# Tuning a nanobody against Orf9

The binder covers a patch of strands and adjoining loops on Orf9, a conjugative transfer protein of IncH1 plasmids in Enterobacteriaceae. This surface mixes basic, acidic, small polar and aromatic side chains. The structures and binding effects described here are plausible, but all are computed rather than measured.

Target sequence: MTYVLKDNRNNEARVDYTFIVNEQSPMEISVTPKYSNKFMRAPLDLSLRSSVKLAHSADSIDNVTFKLNGKPVDGGKNYWSQTFENIMEGSYKLEMDVVSTQGQRGVVVVDFDVIPNTPPYM

Starting nanobody: QVQLQESGGGLVQPGGSLRLSCAASGTTISDNDMGWYRQAPGKERELVASIFDDGDKRYAESVEGRFTISRDNVKNTLYLQMNSLKPEDTAMYYCRDEDKKSWGQGTQVTVSS

Structure prediction before any mutation:
Amino acid sequence: MTYVLKDNRNNEARVDYTFIVNEQSPMEISVTPKYSNKFMRAPLDLSLRSSVKLAHSADSIDNVTFKLNGKPVDGGKNYWSQTFENIMEGSYKLEMDVVSTQGQRGVVVVDFDVIPNTPPYM
Amino acid sequence: QVQLQESGGGLVQPGGSLRLSCAASGTTISDNDMGWYRQAPGKERELVASIFDDGDKRYAESVEGRFTISRDNVKNTLYLQMNSLKPEDTAMYYCRDEDKKSWGQGTQVTVSS
């Protein structure tokens, strides 16, 4: 099973869907990042829309966690609408980890880079 | 300056309907992600519906199938149609421009027999 993310950094108004199917689970996770500016310039806000499709109607989401470069982060109570603010220059991996009540698990990764806040007209 | 003005709240019987409006100025709501939040007495404010800049819509499980978020881009106004209202929907309802991080002042919805 291959984890695949697709990111459209030049289009904050565009929707990217990535379906990740765990080898041991029919769980499907889609994520759509939206960045606060098209140049990816610090400070950057990231809004993450997501959806989770579970294979069984009796299953439900037990837990959803987010990590930025391995550190736990909290972008809001609703997993389907997360906001991470004030991201400074660097390279980042945002991980979304979903666990269902029937023990299914899915993981999605969003990679992005944030560039220094250099005035664009200097 | 972004301004968001909610209206349409009121007292309604269980099973009834209300439509909330959020008139916006200083922002173009069709360019932004928008949300409706609610806060009941003694509870945390919660996101109940979102409409994203591409028109995609999401709902909290507690309101799915009963509430509909929409917008009128000409009037620059966000709506929340609330059907089959329950006492549990009693709360102050707020609109938010998620991109501008701006809140309205809220409108009260009370569902009581």
């Amino acid at each position: 099973m291959t984890y695949v993310l697709k990111d459209n950094r030049n289009n904050e108004a565009r929707v990217d869907y990535t379906f990740i199917v765990n080898e041991q689970s029919p769980m499907e996770i889609s994520v759509t990042p939206k960045y606060s500016n098209k140049f990816m310039r610090a400070p950057l806000d990231l809004s993450l829309r997501s959806s989770v499709k579970l294979a069984h109607s009796a299953d439900s989401i037990d837990n959803v966690t987010f990590k930025l470069n391995g550190k736990p982060v909290d972008g809001g109570k609703n997993y389907w609408s997360q906001t991470f603010e004030n991201i400074m220059e660097g390279s980042y991996k945002l991980e979304m980890d979903v666990v269902s009540t029937q023990g299914q698990r899915g993981v999605v990764v969003v990679d992005f880079d944030v560039i220094p806040n250099t005035p664009p007209y200097m | 300056q972004v301004q968001l003005q909610e209206s349409g709240g009121g007292l309604v019987q269980p099973g009834g309907s209300l439509r909330l409006s959020c008139a916006a100025s200083g922002t173009t709501i069709s360019d932004n992600d928008m949300g409706w939040y609610r806060q009941a007495p003694g509870k945390e404010r919660e996101l109940v519906a979102s409409i994203f800049d591409d028109g995609d819509k999401r709902y909290a499980e507690s309101v799915e199938g009963r509430f509909t978020i929409s917008r009128d881009n000409v009037k620059n106004t966000l709506y929340l149609q609330m059907n089959s209202l329950k006492p549990e929907d009693t709360a102050m309802y707020y609109c938010r421009d998620e991109d501008k991080k701006s809140w309205g002042q809220g409108t009260q919805v009370t569902v009581s027999s």

Numbering is sequential along each chain, without an antibody scheme. Every substitution is in the binder, and each mutant is compared with the baseline, the best design so far.

## 1. F52→Y, D53→S and D56→V

Together, these CDR2 substitutions appear to disfavor binding strongly in the prediction. In the baseline, F52 rests against target R49, while D53 and D56 form salt bridges with target K34 and R49. The mutant has no reliable placement. Removing two acids from a basic patch is a plausible cause, although the individual effects cannot be separated.

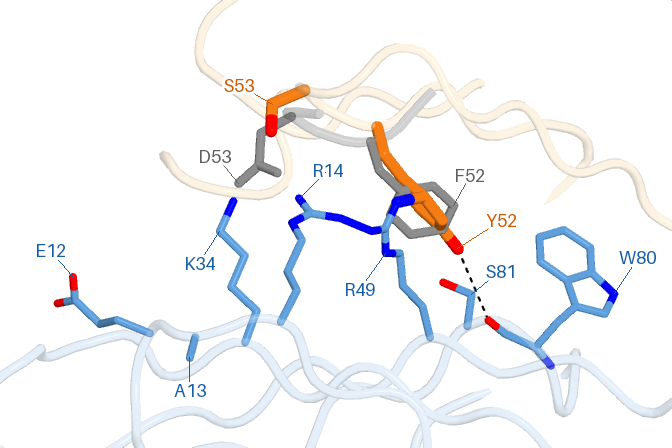
F52→Y and D53→S near target K34, R49 and W80, with old side chains gray, new ones orange and target residues blue. Throughout, dashed lines are the polar contacts of just the one model drawn; a bond that most other predictions lack is treated as absent in the text.

## 2. D54→W, R58→Y and K101→Y

There is reason to expect that this combination makes binding much weaker. D54 in CDR2 pairs with target R49, R58 lies against target R49 and W80, and K101 in CDR3 pairs with target D45 and E85. Neutral aromatic rings cannot reproduce those salt bridges, which may explain why no convincing complex emerges.

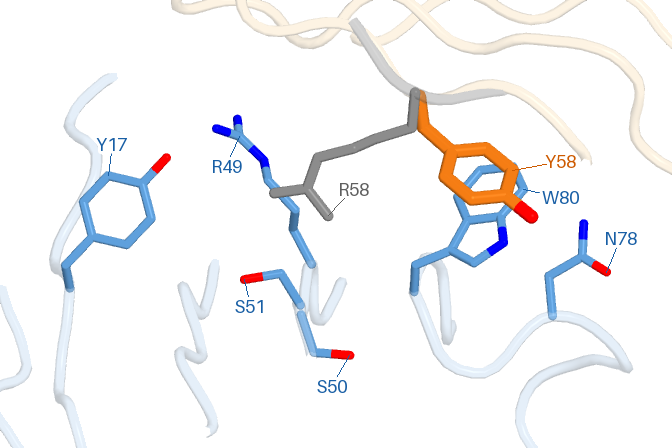
R58→Y overlaid on the baseline pose, near target R49, S50 and W80.

## 3. R58→I

This substitution pushes predicted binding sharply downward, leaving the pose uncertain. R58 sits close to the like charge of target R49, but also packs against R49 and W80 and hydrogen-bonds to the target S50 backbone. Short, branched isoleucine removes the repulsion, yet probably lacks the reach to replace these contacts.

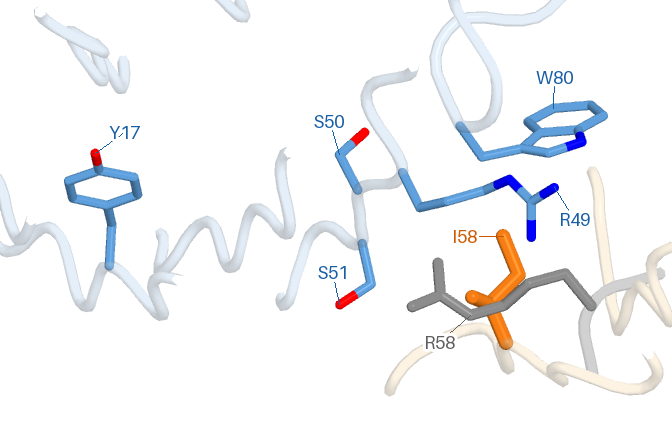
R58→I beside target R49, S50 and W80.

## 4. K101→Y

Of the baseline and this mutant, the better predicted binder is the baseline, by far. Tyrosine gives up the lysine's salt bridges with target D45 and E85, and no dependable pose remains. The large ring apparently offers nothing in exchange.

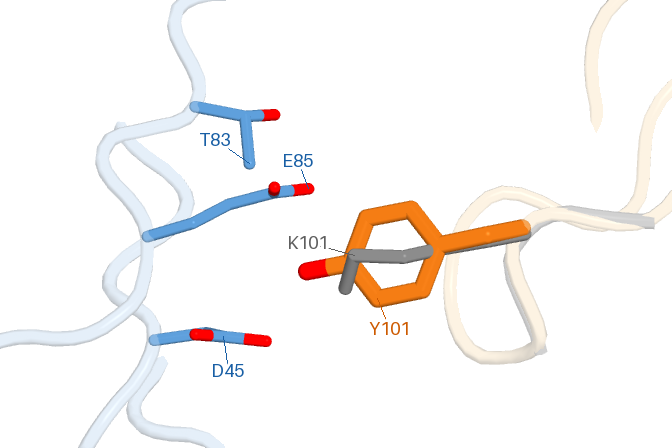
K101→Y overlaid on the baseline pose, near target D45, T83 and E85.

## 5. D33→L, D99→N and K101→Y

The computed outcome is strongly negative for binding, with no settled pose. D33 in CDR1 and D99 in CDR3 both pair with target K34, and their replacements are uncharged. Because K101→Y is damaging alone, this mutant says little about either aspartate.

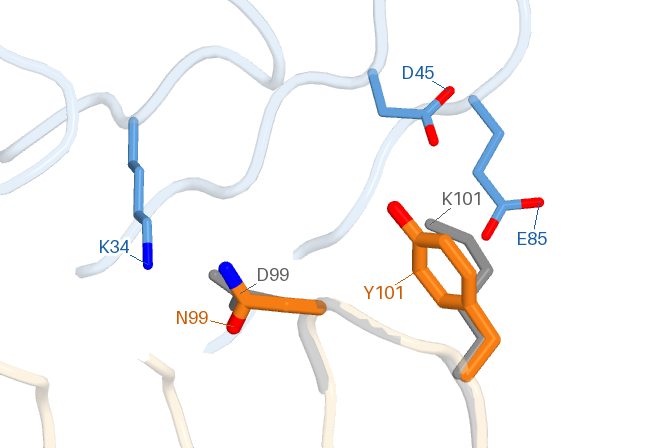
K101→Y and D99→N overlaid on the baseline pose, near target K34, D45 and E85.

## 6. D54→Q

Taken on its own, D54→Q is predicted to disfavor binding strongly. The aspartate forms a salt bridge with target R49, whereas the mutant cannot be placed reliably. Glutamine is polar but neutral and longer, so charge and fit probably matter more here than polarity alone.

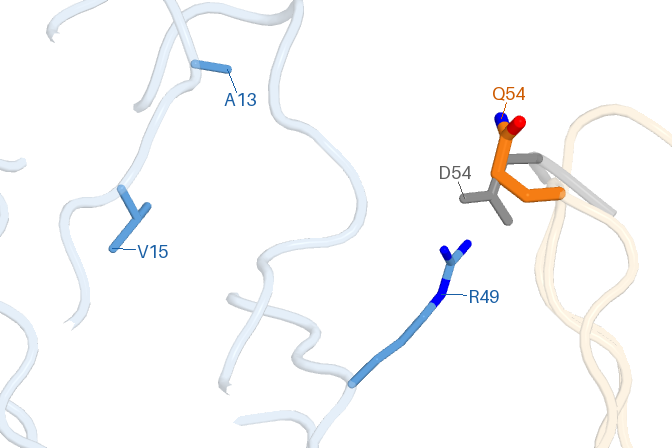
D54→Q near target A13, V15 and R49.

## 7. D56→Y

We can expect D56→Y to make binding much weaker. It replaces another partner of target R49 with a bulky ring, and the modelled complex becomes uncertain. Either the lost charge or the added size could be responsible.

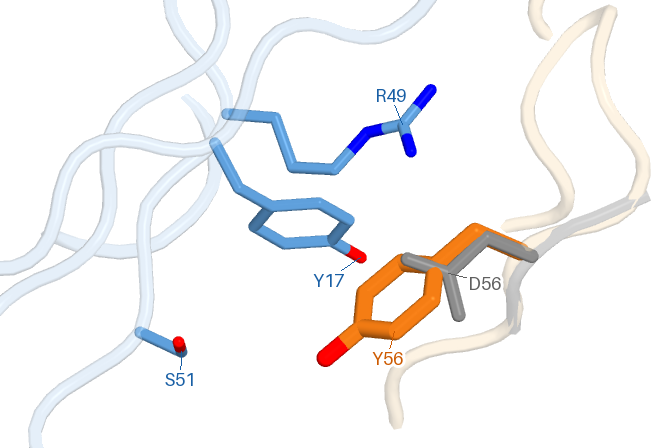
D56→Y overlaid on the baseline pose, near target Y17, R49 and S51.

## 8. D31→I, F52→A and D56→Y

These substitutions drive predicted binding steeply downward. D31 in CDR1 only grazes target K34, while F52 and D56 both engage target R49. No credible pose results, but D56→Y alone already has that effect, so the other contributions stay hidden.

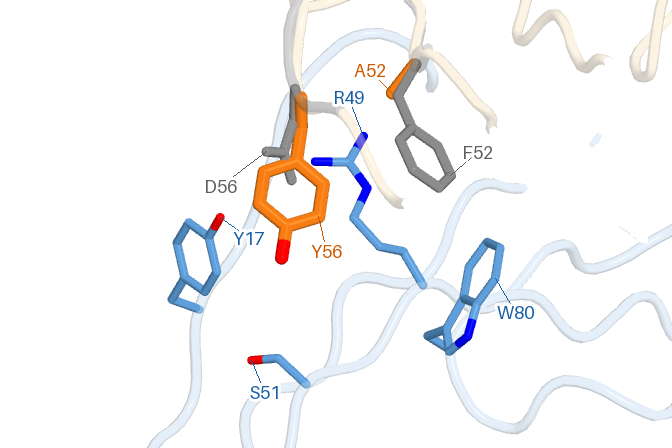
D56→Y and F52→A overlaid on the baseline pose, near target R49, S51 and W80.

## 9. D99→Y

Between the baseline and this mutant, the prediction heavily favors the baseline. The salt bridge from D99 to target K34 is no longer possible, and the binder finds no clear placement. A compact acid seems to suit this lysine better than a ring.

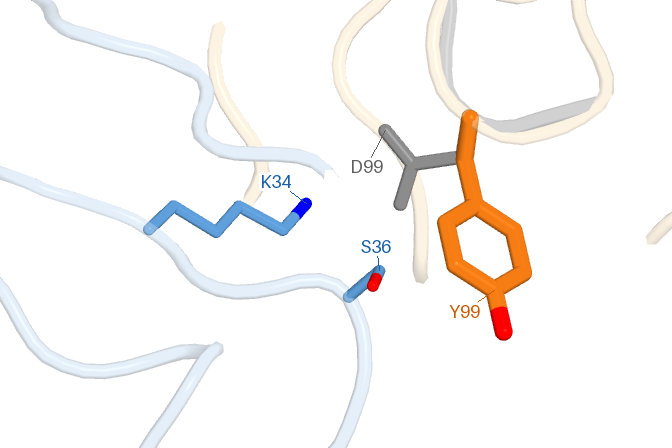
D99→Y overlaid on the baseline pose, near target K34 and S36.

## 10. D56→E, R58→M and K101→H

The computed outcome is positive for binding, and this mutant becomes the baseline. The pose shifts. H101 trades the lysine's salt bridges for packing against target K34, Y35, S36, D45, L46 and S47, with hydrogen bonds to S47 and the K34 backbone. M58 keeps the contact with target W80 without placing a positive charge beside R49, though it loses the S50 hydrogen bond. E56 only brushes R49.

Elsewhere, binder D33 gains a salt bridge with target R49, and binder Y37 and S50 gain hydrogen bonds to target T83 and W80, respectively. Binder D53 releases target K34. A closer overall fit may outweigh the lost ion pairs, but this mutant alone cannot apportion the credit.

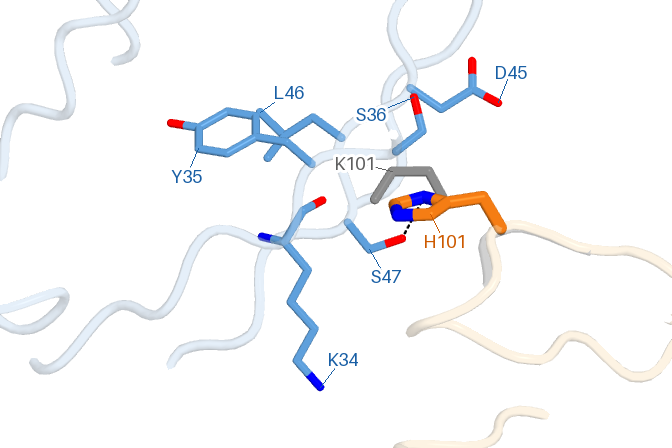
K101→H, with the old binder overlaid on the new pose, among target K34, Y35, S36, D45, L46 and S47.

## 11. M58→K, E98→N and H101→N

As a group, these substitutions appear to disfavor binding in the model. K58 still packs against target W80. In CDR3, N98 loses a backbone hydrogen bond to target S47, and N101 replaces the histidine's broad contact with a hydrogen bond to target D45. Binder D53 and E56 recover salt bridges, apparently too little to offset these losses and those of the newly gained D33, Y37 and S50 interactions.

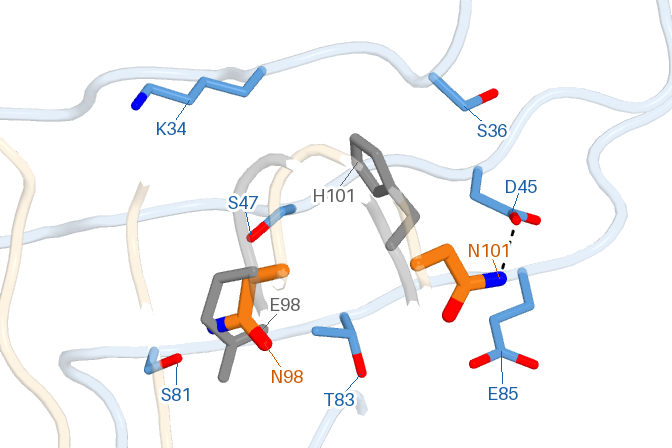
H101→N and E98→N near target K34, D45, S47 and T83.

## 12. D33→L

There is reason to expect much weaker binding from D33→L. In the baseline, D33 bridges both target K34 and R49, and with leucine the pose is unresolved. A hydrophobic side chain is probably a poor partner for two positive charges.

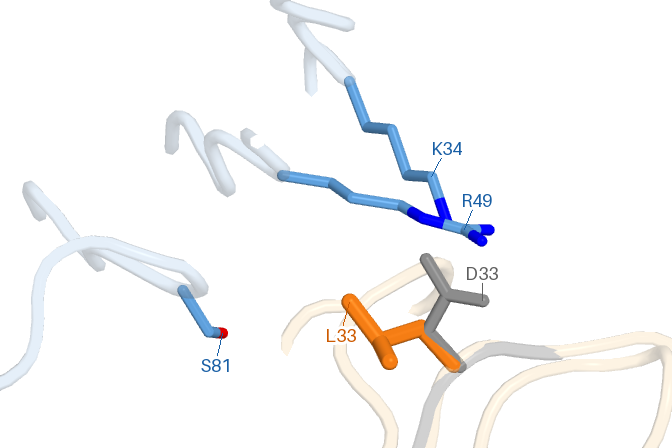
D33→L overlaid on the baseline pose, near target K34, R49 and S81.

## 13. H101→K

Restoring lysine pushes predicted binding far downward. K101 pairs with target D45 but loses the histidine's packing and hydrogen bonds. As the pose shifts, binder D53 and E56 regain salt bridges, while the D33 bridge to target R49 and the hydrogen bonds from binder Y37 and L47 to target T83 and N78 disappear. This single reversal suggests that H101 is central to the baseline's fit.

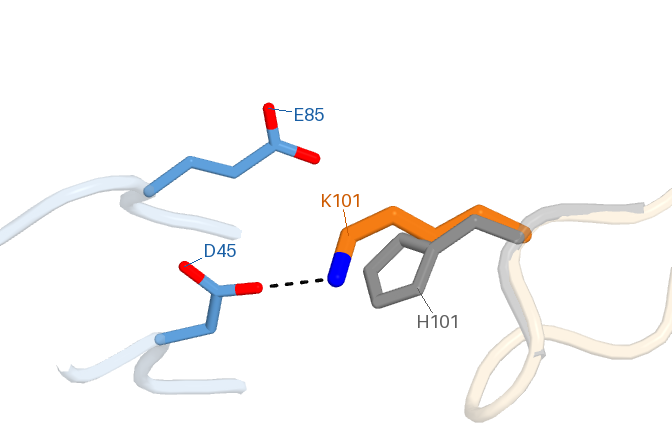
H101→K, with the old binder overlaid on the new pose, near target D45 and E85.

## 14. F52→A

Of the two designs, the baseline is predicted to bind far better. F52 now lies against both target R49 and W80, and the alanine mutant has no trustworthy pose. A methyl group presumably cannot replace the broad surface that the ring offers to arginine and tryptophan.

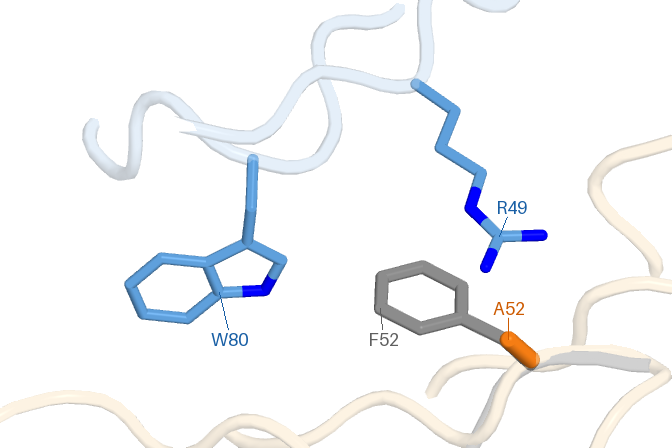
F52→A overlaid on the baseline pose, beside target R49 and W80.

## 15. I29→V, M58→K and H101→K

The computed outcome is negative for binding. Position 29 in CDR1 makes no consistent target contact with either side chain. K58 keeps the packing on target W80 and adds hydrogen bonds to target S51 and the S50 backbone, while K101 pairs with target D45 and E85. These additions may soften the loss relative to H101→K alone, but the pose again shifts and the same D33, Y37 and L47 interactions are lost.

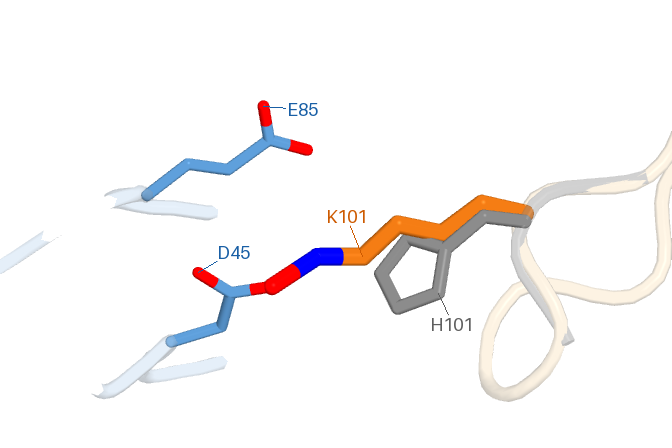
H101→K, with the old binder overlaid on the new pose, beside target D45 and E85.

## 16. R96→H

Taken on its own, R96→H is predicted to favor binding, and it is carried into the baseline. This CDR3 arginine hydrogen-bonds to target S47, whereas histidine only skims S47 and T83. The gain seems indirect: binder E98 acquires hydrogen bonds to both residues, and D33 packs against target R49. The shorter side chain may leave its neighbors room to settle.

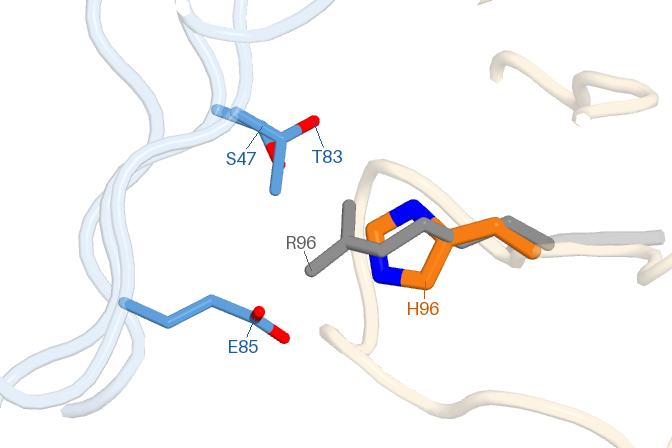
R96→H near target S47, T83 and E85.

## 17. D54→Y, E98→D and D99→N

We can expect this combination to make binding much weaker. D54 and D99 lose the charges that pair with target R49 and K34, and shortening E98 may put target S47, S81 and T83 out of reach. No reliable complex is obtained, and the blame cannot be divided.

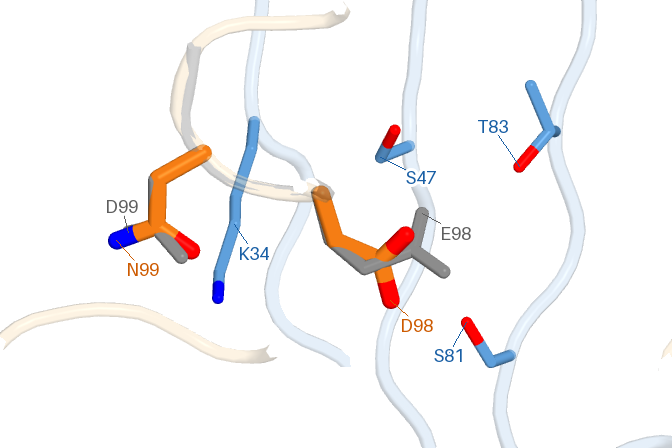
E98→D and D99→N overlaid on the baseline pose, near target K34, S47, S81 and T83.

## The resulting design

The best design is mutant 16, carrying D56→E, R58→M, R96→H and K101→H. Its interface is modelled with confidence, and it is predicted to bind far better than the starting nanobody.

Final sequence: QVQLQESGGGLVQPGGSLRLSCAASGTTISDNDMGWYRQAPGKERELVASIFDDGEKMYAESVEGRFTISRDNVKNTLYLQMNSLKPEDTAMYYCHDEDKHSWGQGTQVTVSS

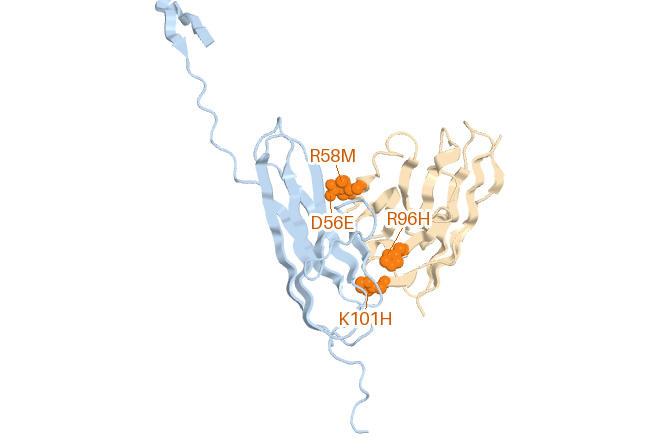
The final complex, with the target pale blue, the binder pale orange and side chains that differ from the start as orange spheres.

## What the target asks of a binder

The predictions favor acids around target K34 and R49. In the final design, binder D33 reaches both, D99 pairs with K34, and D53 and D54 pair with R49. Target W80 is covered by the ring of binder F52, the flexible M58 and framework L47.

In CDR3, the predictions favor histidine at 101, where a compact polar ring both packs and hydrogen-bonds. They also prefer histidine to arginine at 96, alongside an E98 that reaches target S47, S81 and T83. The framework adds hydrogen bonds from Y37 to target T83 and from W103 to target E85, which also pairs with binder R45.

The changes to avoid, on these predictions, are neutralizing D33, D54 or D99, trimming F52 to alanine, and placing isoleucine at 58 or tyrosine at 56 or 101. Extra salt bridges are a poor trade when they come at the cost of the fit around H101.